# Minibinder replacements against a sulfatase-modifying factor enzyme-like protein

The target is a sulfatase-modifying factor enzyme-like domain-containing protein from Actinomycetes.

Target sequence: MYPTTNADYAGFVRATGHRAPQHWPDGRCPDSILDHPVVWVTWHDAAAYADWAGKTLPTSRQWEKAARGPKGRTSPWGDAPTAAKCNVLDSDIGHTTPVTRYQSGVSPYGVYDMCGNTWEWCATESAPGRYELKGSAFTSPFTRAAPSLRNDANATMSDNDTGFRCVSVGL

Starting binder: MKNKILAEQHKVKEYLGIVYENELTGKWLIVIKDKNGEDVTELYTDKKEYDRFEDAKSKLREILSQ

This is the structural model for those sequences.
Amino acid sequence: MYPTTNADYAGFVRATGHRAPQHWPDGRCPDSILDHPVVWVTWHDAAAYADWAGKTLPTSRQWEKAARGPKGRTSPWGDAPTAAKCNVLDSDIGHTTPVTRYQSGVSPYGVYDMCGNTWEWCATESAPGRYELKGSAFTSPFTRAAPSLRNDANATMSDNDTGFRCVSVGL
Amino acid sequence: MKNKILAEQHKVKEYLGIVYENELTGKWLIVIKDKNGEDVTELYTDKKEYDRFEDAKSKLREILSQ
Repeated sequence: MYPTTNADYAGFVRATGHRAPQHWPDGRCPDSILDHPVVWVTWHDAAAYADWAGKTLPTSRQWEKAARGPKGRTSPWGDAPTAAKCNVLDSDIGHTTPVTRYQSGVSPYGVYDMCGNTWEWCATESAPGRYELKGSAFTSPFTRAAPSLRNDANATMSDNDTGFRCVSVGL
Repeated sequence: MKNKILAEQHKVKEYLGIVYENELTGKWLIVIKDKNGEDVTELYTDKKEYDRFEDAKSKLREILSQ
């Protein structure tokens, strides 16, 4: 339904001793961003969280299907080219937003932030040691926010605009 | 000249770090602008084009954190 939040990730850090994202002061997430997507995580960090939570990272195909729905919409909300429904560069916010902010931009399956906010790590390996990223981020122009756009990076990359979400194994 | 596509933009303090994709080569160009919008990239690096997206991002992050 949502990207993994800092609140979710804090539970993982606390339970396992996994290193905190570099932007948390003294390893503790500020209250003001608890409901924002977690960022500054590598693919390995995201995969470790998913495993701990009993979930998986989506494949890029699963991710794209969740965003485009059964009819293959251009954007999660339909074919209208609008930045009013997502957090991208054109939104002029300049940082992440709470994972519940853009209800009008949800996919046909009710999934939030499938366009913008953060790039999301997927399980799909594009080349040895490289994994696909989907969805674009608050740093991306709307022209790169289409769910069909493909991106990838080295598994050790992290940045202030890159996070992840999980999918449930049993569903 | 006209074959670069805006890929992402980062604002840090008074600087704007930009990554473009060169659609002819598939490579990634970085540009840094100061608070006045002036291109100051050559003040910080001789190497402005990268084979990988994350290498361009990493270089921008390195420069903008100074």

All structures and binding effects here are computed predictions, not measurements.

## Q9Y

Is Q9Y likely to make the binder stickier toward the target?

No, likely much less sticky, so the starting binder remains the baseline. In the binder's first strand, Gln9 rests against target Leu89 and shares a backbone hydrogen bond with target Thr139. The mutant has no reliable bound model; a bulky ring may disturb that pairing.

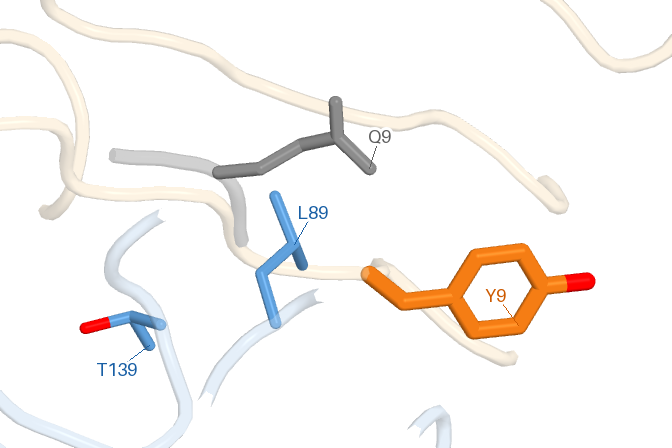
Q9Y overlaid on the baseline pose near target Leu89 and Thr139, with the old side chain gray, the new orange and target residues blue. These views use one predicted model apiece and draw its polar contacts as dashes; a bond that most other predictions lack is treated as absent in the text.

## A7E

Would you classify binding after A7E as increased, decreased or unchanged?

Sharply decreased, by prediction. Binder Ala7 touches target Arg144 and hydrogen-bonds to it through the backbone. Glutamate could in principle pair with arginine, yet the mutant's placement is uncertain, suggesting limited room.

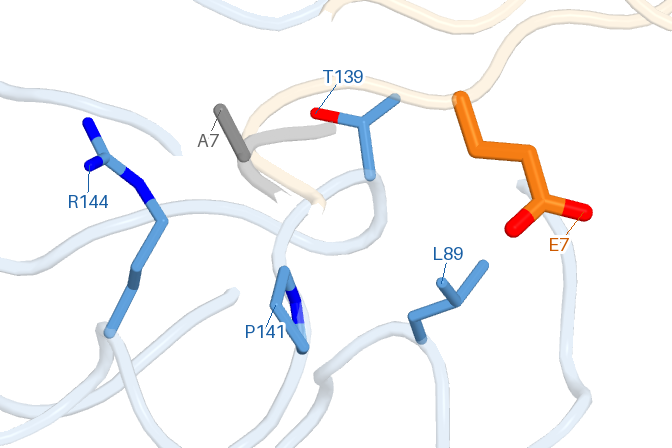
A7E overlaid near target Pro141 and Arg144.

## E8M

Might E8M make this a weaker binder?

Yes, it is predicted to be far weaker. Binder Glu8 lies against target Thr139, near the target's acidic Asp159 and Asp161. Methionine removes a like charge but yields no dependable pose, a result the contacts do not explain.

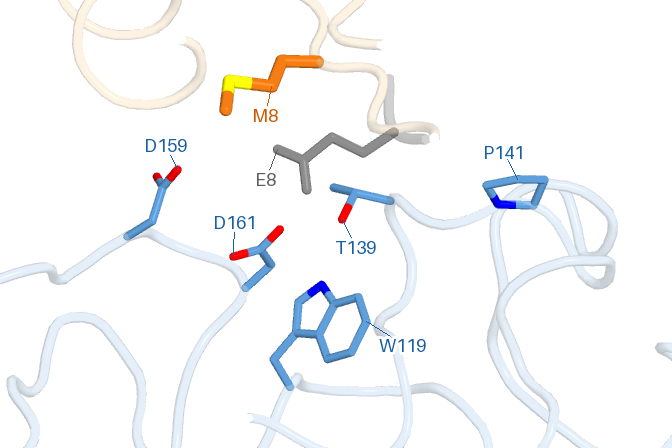
E8M overlaid near target Thr139, Asp159 and Asp161.

## A7L

What's the binding verdict on A7L?

Unfavorable: much weaker predicted binding. The fit against target Arg144 can no longer be modeled reliably. Since charged and nonpolar replacements both fare badly, binder position 7 probably needs to stay small.

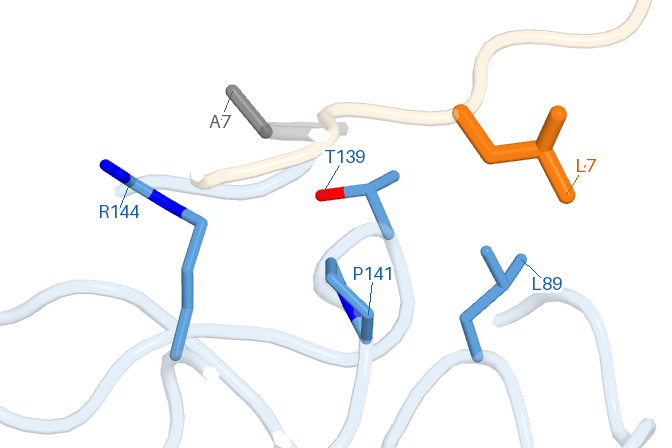
A7L overlaid near target Pro141 and Arg144.

## L6R+H10K

Say we put L6R+H10K into the binder. Gain, loss or no real change?

A large predicted loss. Binder Leu6 and His10 lean on target Pro141 and Thr139, respectively. Long, positive side chains may suit these uncharged partners poorly, but the mutant's pose is unresolved and neither replacement can be blamed alone.

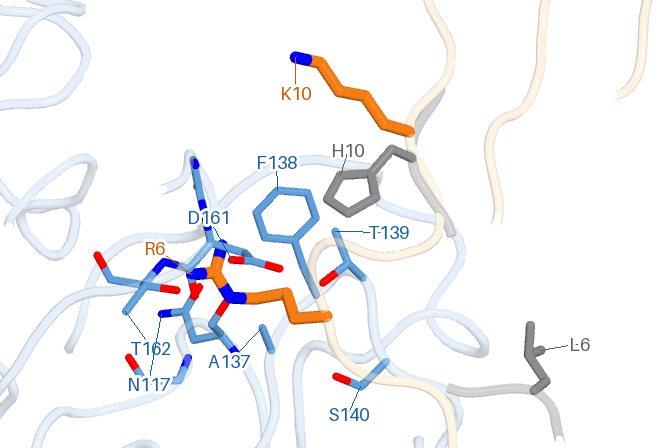
L6R+H10K overlaid near target Trp119, Thr139 and Asn160.

## Q9R+V31K

Is Q9R+V31K likely to make the binder stickier?

No, likely far less sticky. Binder Gln9 meets target Leu89 and Thr139, whereas Val31, in the binder's third strand, has no lasting target contact. No convincing complex emerges; arginine might upset the interface, or lysine the binder's fold.

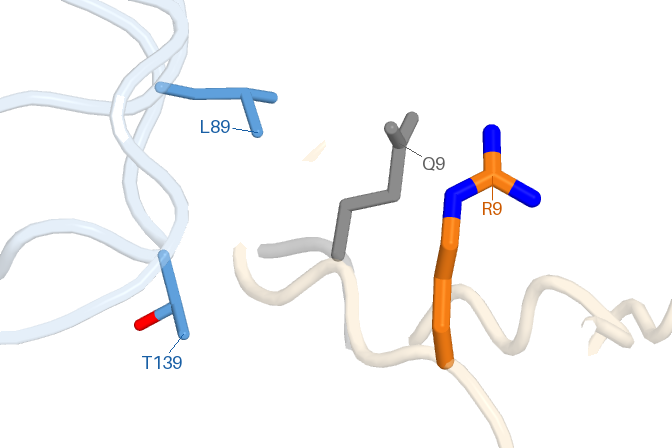
Q9R overlaid near target Leu89 and Thr139.

## R52S

Is binding increased, decreased or unchanged by R52S?

Greatly decreased in the model. Arg52, in a binder loop, lies against target Arg130 despite their shared charge. Serine leaves the docking uncertain, so the long side chain may contribute more than the repulsion costs.

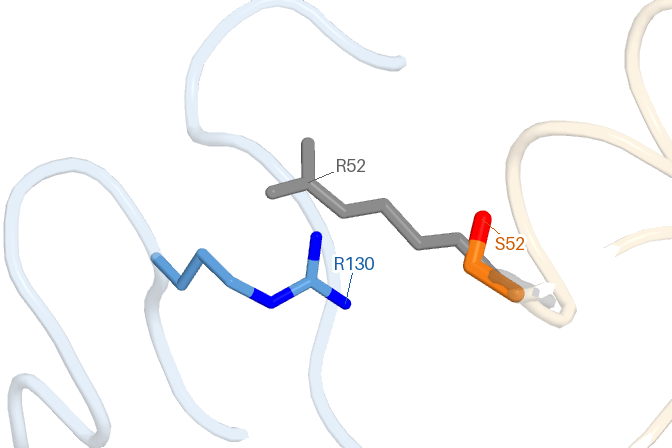
R52S overlaid near target Arg130.

## R61N

Could you tell me whether R61N weakens the binder?

Yes, much weaker binding is expected. Arg61, on the binder's helix, contacts target Trp40, forms a salt bridge with target Asp159 and hydrogen-bonds to target Asn160. Asparagine lacks its reach and charge, perhaps explaining why the mutant cannot be placed reliably.

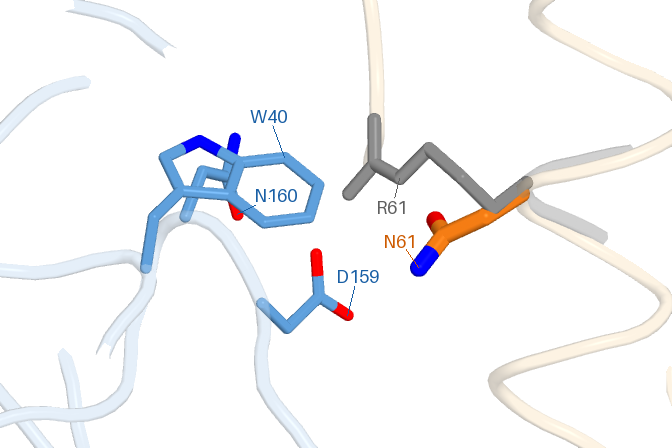
R61N overlaid near target Trp40, Asp159 and Asn160.

## Q9N

What's the verdict on Q9N?

Unfavorable: far weaker computed binding, without a trustworthy pose. Asparagine keeps the amide of binder Gln9 but is one carbon shorter, which may spoil the fit against target Leu89 or the backbone pairing with target Thr139.

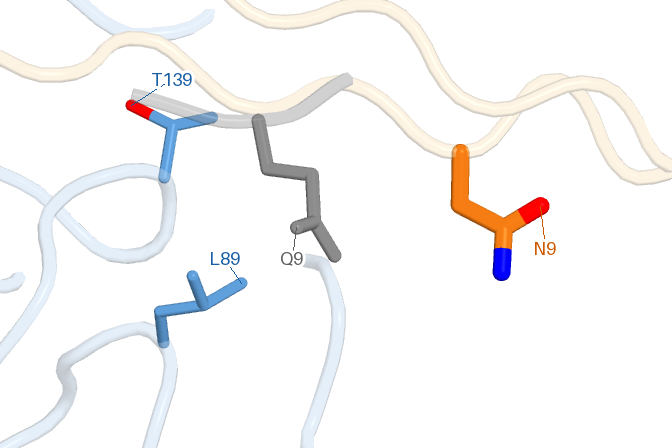
Q9N overlaid near target Leu89 and Thr139.

## L6A+R52A

Suppose the binder carries L6A+R52A. Gain, loss or no real change?

A predicted loss. Alanines trim the binder side chains that meet target Pro141 and Arg130, and the bound arrangement becomes unclear. Lost packing at either site could be responsible.

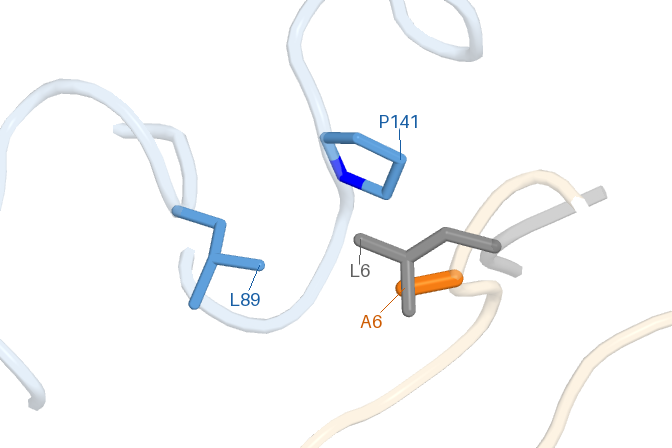
L6A overlaid near target Leu89 and Pro141.

## R61Q

Is R61Q likely to make the binder stickier?

No, likely less sticky, and the starting binder is still the baseline. The mutant has no well-defined pose. Glutamine is longer than asparagine but also neutral, so it cannot reproduce binder Arg61's salt bridge to target Asp159.

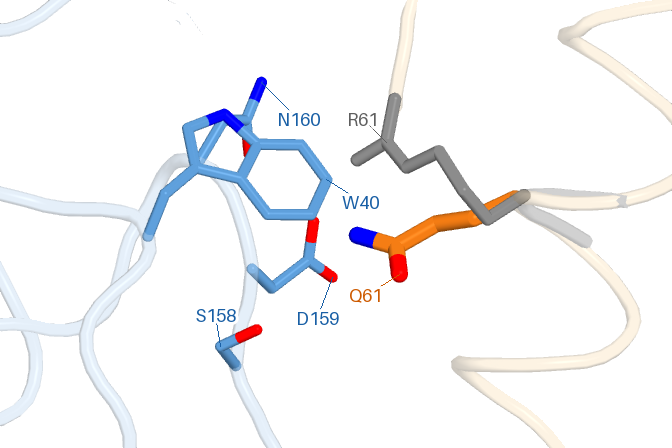
R61Q overlaid near target Trp40, Asp159 and Asn160.

## E54F

How would you classify binding with E54F: increased, decreased or unchanged?

Increased, by prediction, and this mutant becomes the baseline. On the binder's helix, Glu54 forms a salt bridge with target Arg130, hydrogen-bonds to the backbone of target Asn154 and touches target Ala153 and Met157. Phenylalanine gives up the polar bonds, keeps the packing and adds target Trp119, Leu133, Asn151 and Asp152. Covering this partly hydrophobic patch probably outweighs the lost bonds.

Nearby, binder Phe53 shifts from target Asn151 to Trp119, binder Arg52 gains a salt bridge with target Asp152, and binder Trp28 reaches target Arg144. Binder Arg61 loses touch with target Trp40.

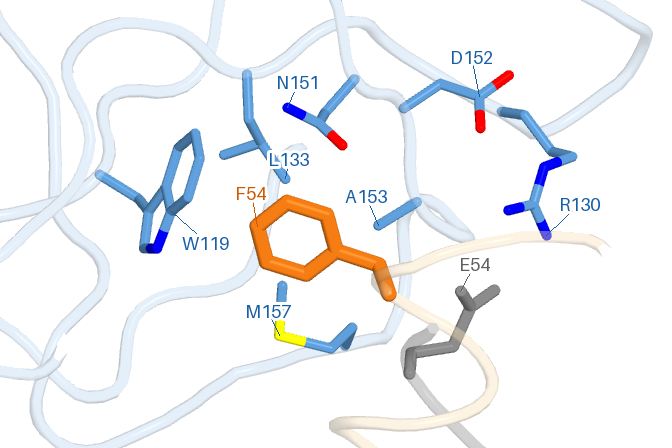
E54F among target Trp119, Arg130, Leu133, Ala153 and Met157.

## Q9F+R52D

Might Q9F+R52D make the new baseline a weaker binder?

Yes, far weaker in the prediction, with no secure placement. Aspartate could attract target Arg130, but forfeits binder Arg52's salt bridge with target Asp152. Phenylalanine, like tyrosine earlier, may fit poorly beside target Leu89 and Thr139. The two effects cannot be separated.

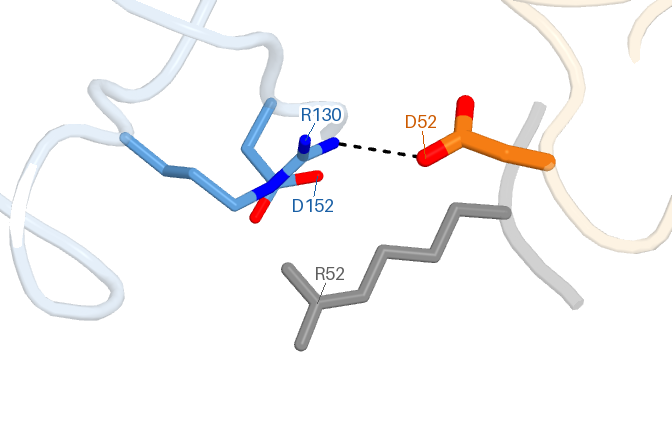
R52D beside target Arg130 and Asp152.

## E21N+W28Y

What's the binding verdict on E21N+W28Y?

Favorable: stronger predicted binding, so both replacements join the baseline. Position 21, in the binder's second strand, has no consistent target contact before or after. In its third strand, Trp28 rests on target Arg144, whereas Tyr28 only grazes target Arg144 and Asn151.

Elsewhere, binder His10 gains a hydrogen bond to target Asn160, and binder Phe53 and Arg61 regain target Asn151 and Trp40, respectively. The interface may settle better overall, though neither replacement earns the credit alone.

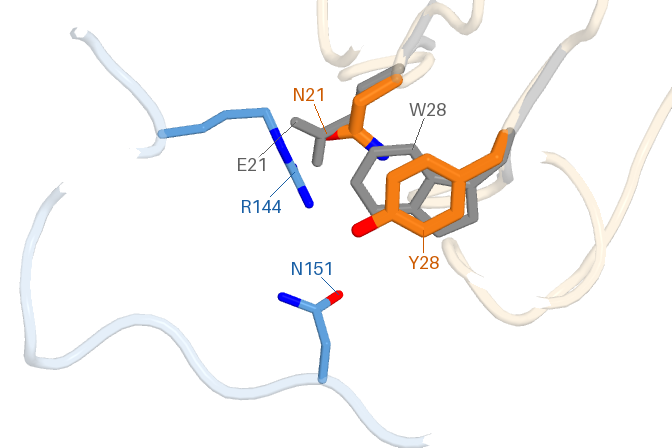
E21N+W28Y with target Arg144 and Asn151.

## D55W

Say we introduce D55W. Gain, loss or no real change?

A large computed loss. In the baseline, Asp55 on the binder's helix forms a salt bridge with target Arg130. Tryptophan trades that charge for bulk, plausibly explaining why no dependable complex is modeled.

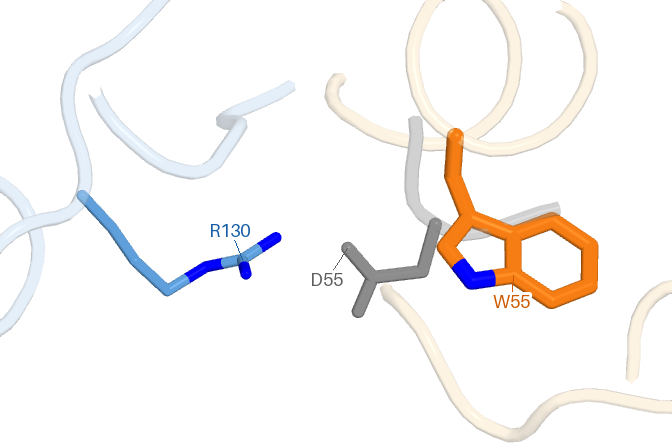
D55W overlaid near target Arg130.

## R61Q on the current baseline

Is R61Q likely to make this baseline stickier?

No, likely much less sticky. Binder Gln61 still touches target Asp159, but lacks arginine's salt bridge to it, packing against target Trp40 and hydrogen bond to target Asn160. Binder Phe53 also loses target Asn151. Both charge and reach appear to matter.

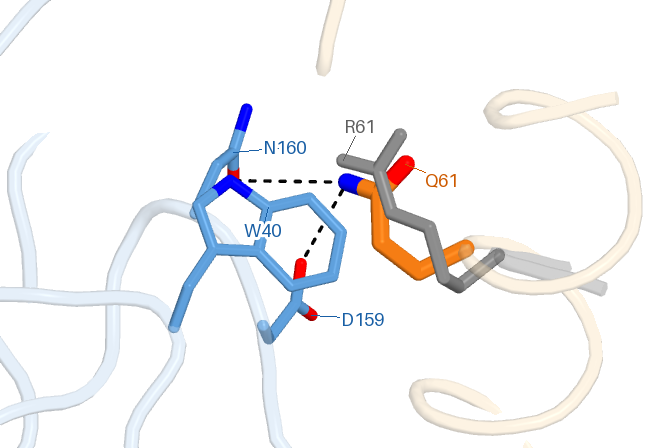
R61Q beside target Trp40, Asp159 and Asn160.

## F54L

Does F54L leave binding increased, decreased or unchanged?

Steeply decreased, as modeled. Binder Leu54 keeps target Leu133, Asn151, Asp152 and Ala153 but misses Trp119 and Met157, while binder Glu8 comes near the like-charged target Asp159. Hydrophobicity alone seems insufficient without the ring's span.

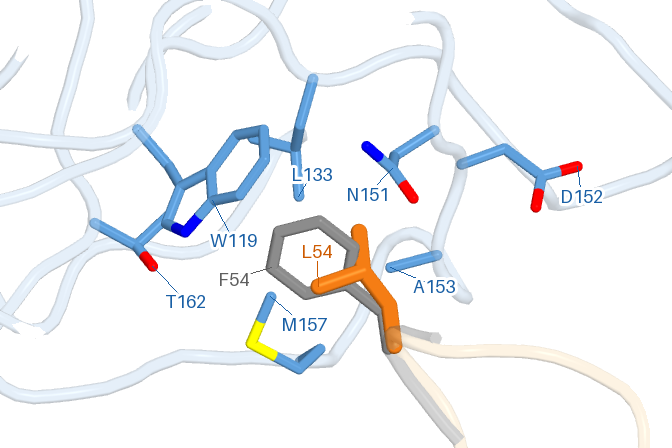
F54L among target Trp119, Leu133, Ala153 and Met157.

## K59A

Could you tell me whether K59A makes this a weaker binder?

Not weaker; predicted stronger, in fact, and it is carried forward. Neither lysine nor alanine at this position on the binder's helix steadily contacts the target, and binder Arg61 loses its hydrogen bond to target Asn160. The contacts do not explain the gain, though alanine may stabilize the helix.

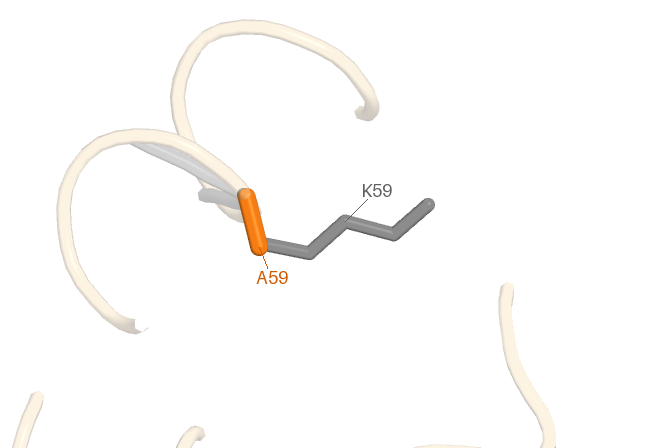
K59A, with no target residue close enough to draw.

## E21N+W28Y+E54F+K59A

The best design overall carries these four replacements. It has a confidently modeled interface and is predicted to bind far better than the starting binder.

Its sequence: MKNKILAEQHKVKEYLGIVYNNELTGKYLIVIKDKNGEDVTELYTDKKEYDRFFDAKSALREILSQ

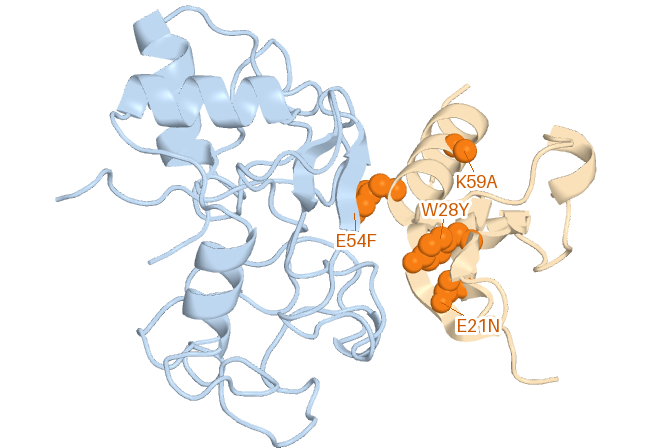
The whole complex, with the target pale blue, the binder pale orange and E21N+W28Y+E54F+K59A as orange spheres.

The predictions favor an interface carried by the binder's first strand and its helix. On the strand, they prefer a small Ala7 against target Arg144, Glu8 against target Thr139, and Gln9 beside target Leu89 with its backbone paired to Thr139. Binder Leu6 and His10 add packing, though neither is tested alone.

On the helix, they favor aromatic Phe54 spanning target Trp119, Leu133 and Met157, with binder Phe53 alongside. Complementary charges surround it: binder Arg52, in the adjoining loop, pairs with target Asp152, binder Asp55 with target Arg130, binder Lys57 with target Asp159 and Asp161, and binder Arg61 with target Asp159 while resting on Trp40. Outside this core, the models prefer binder Ala59 and the Asn21 and Tyr28 pair.

In the binder, the predictions argue against enlarging position 7, replacing Glu8 or Gln9, shrinking Phe54, or removing the charges at 52, 55 and 61. A nearby like charge on the target is not, by itself, a reason to replace a residue.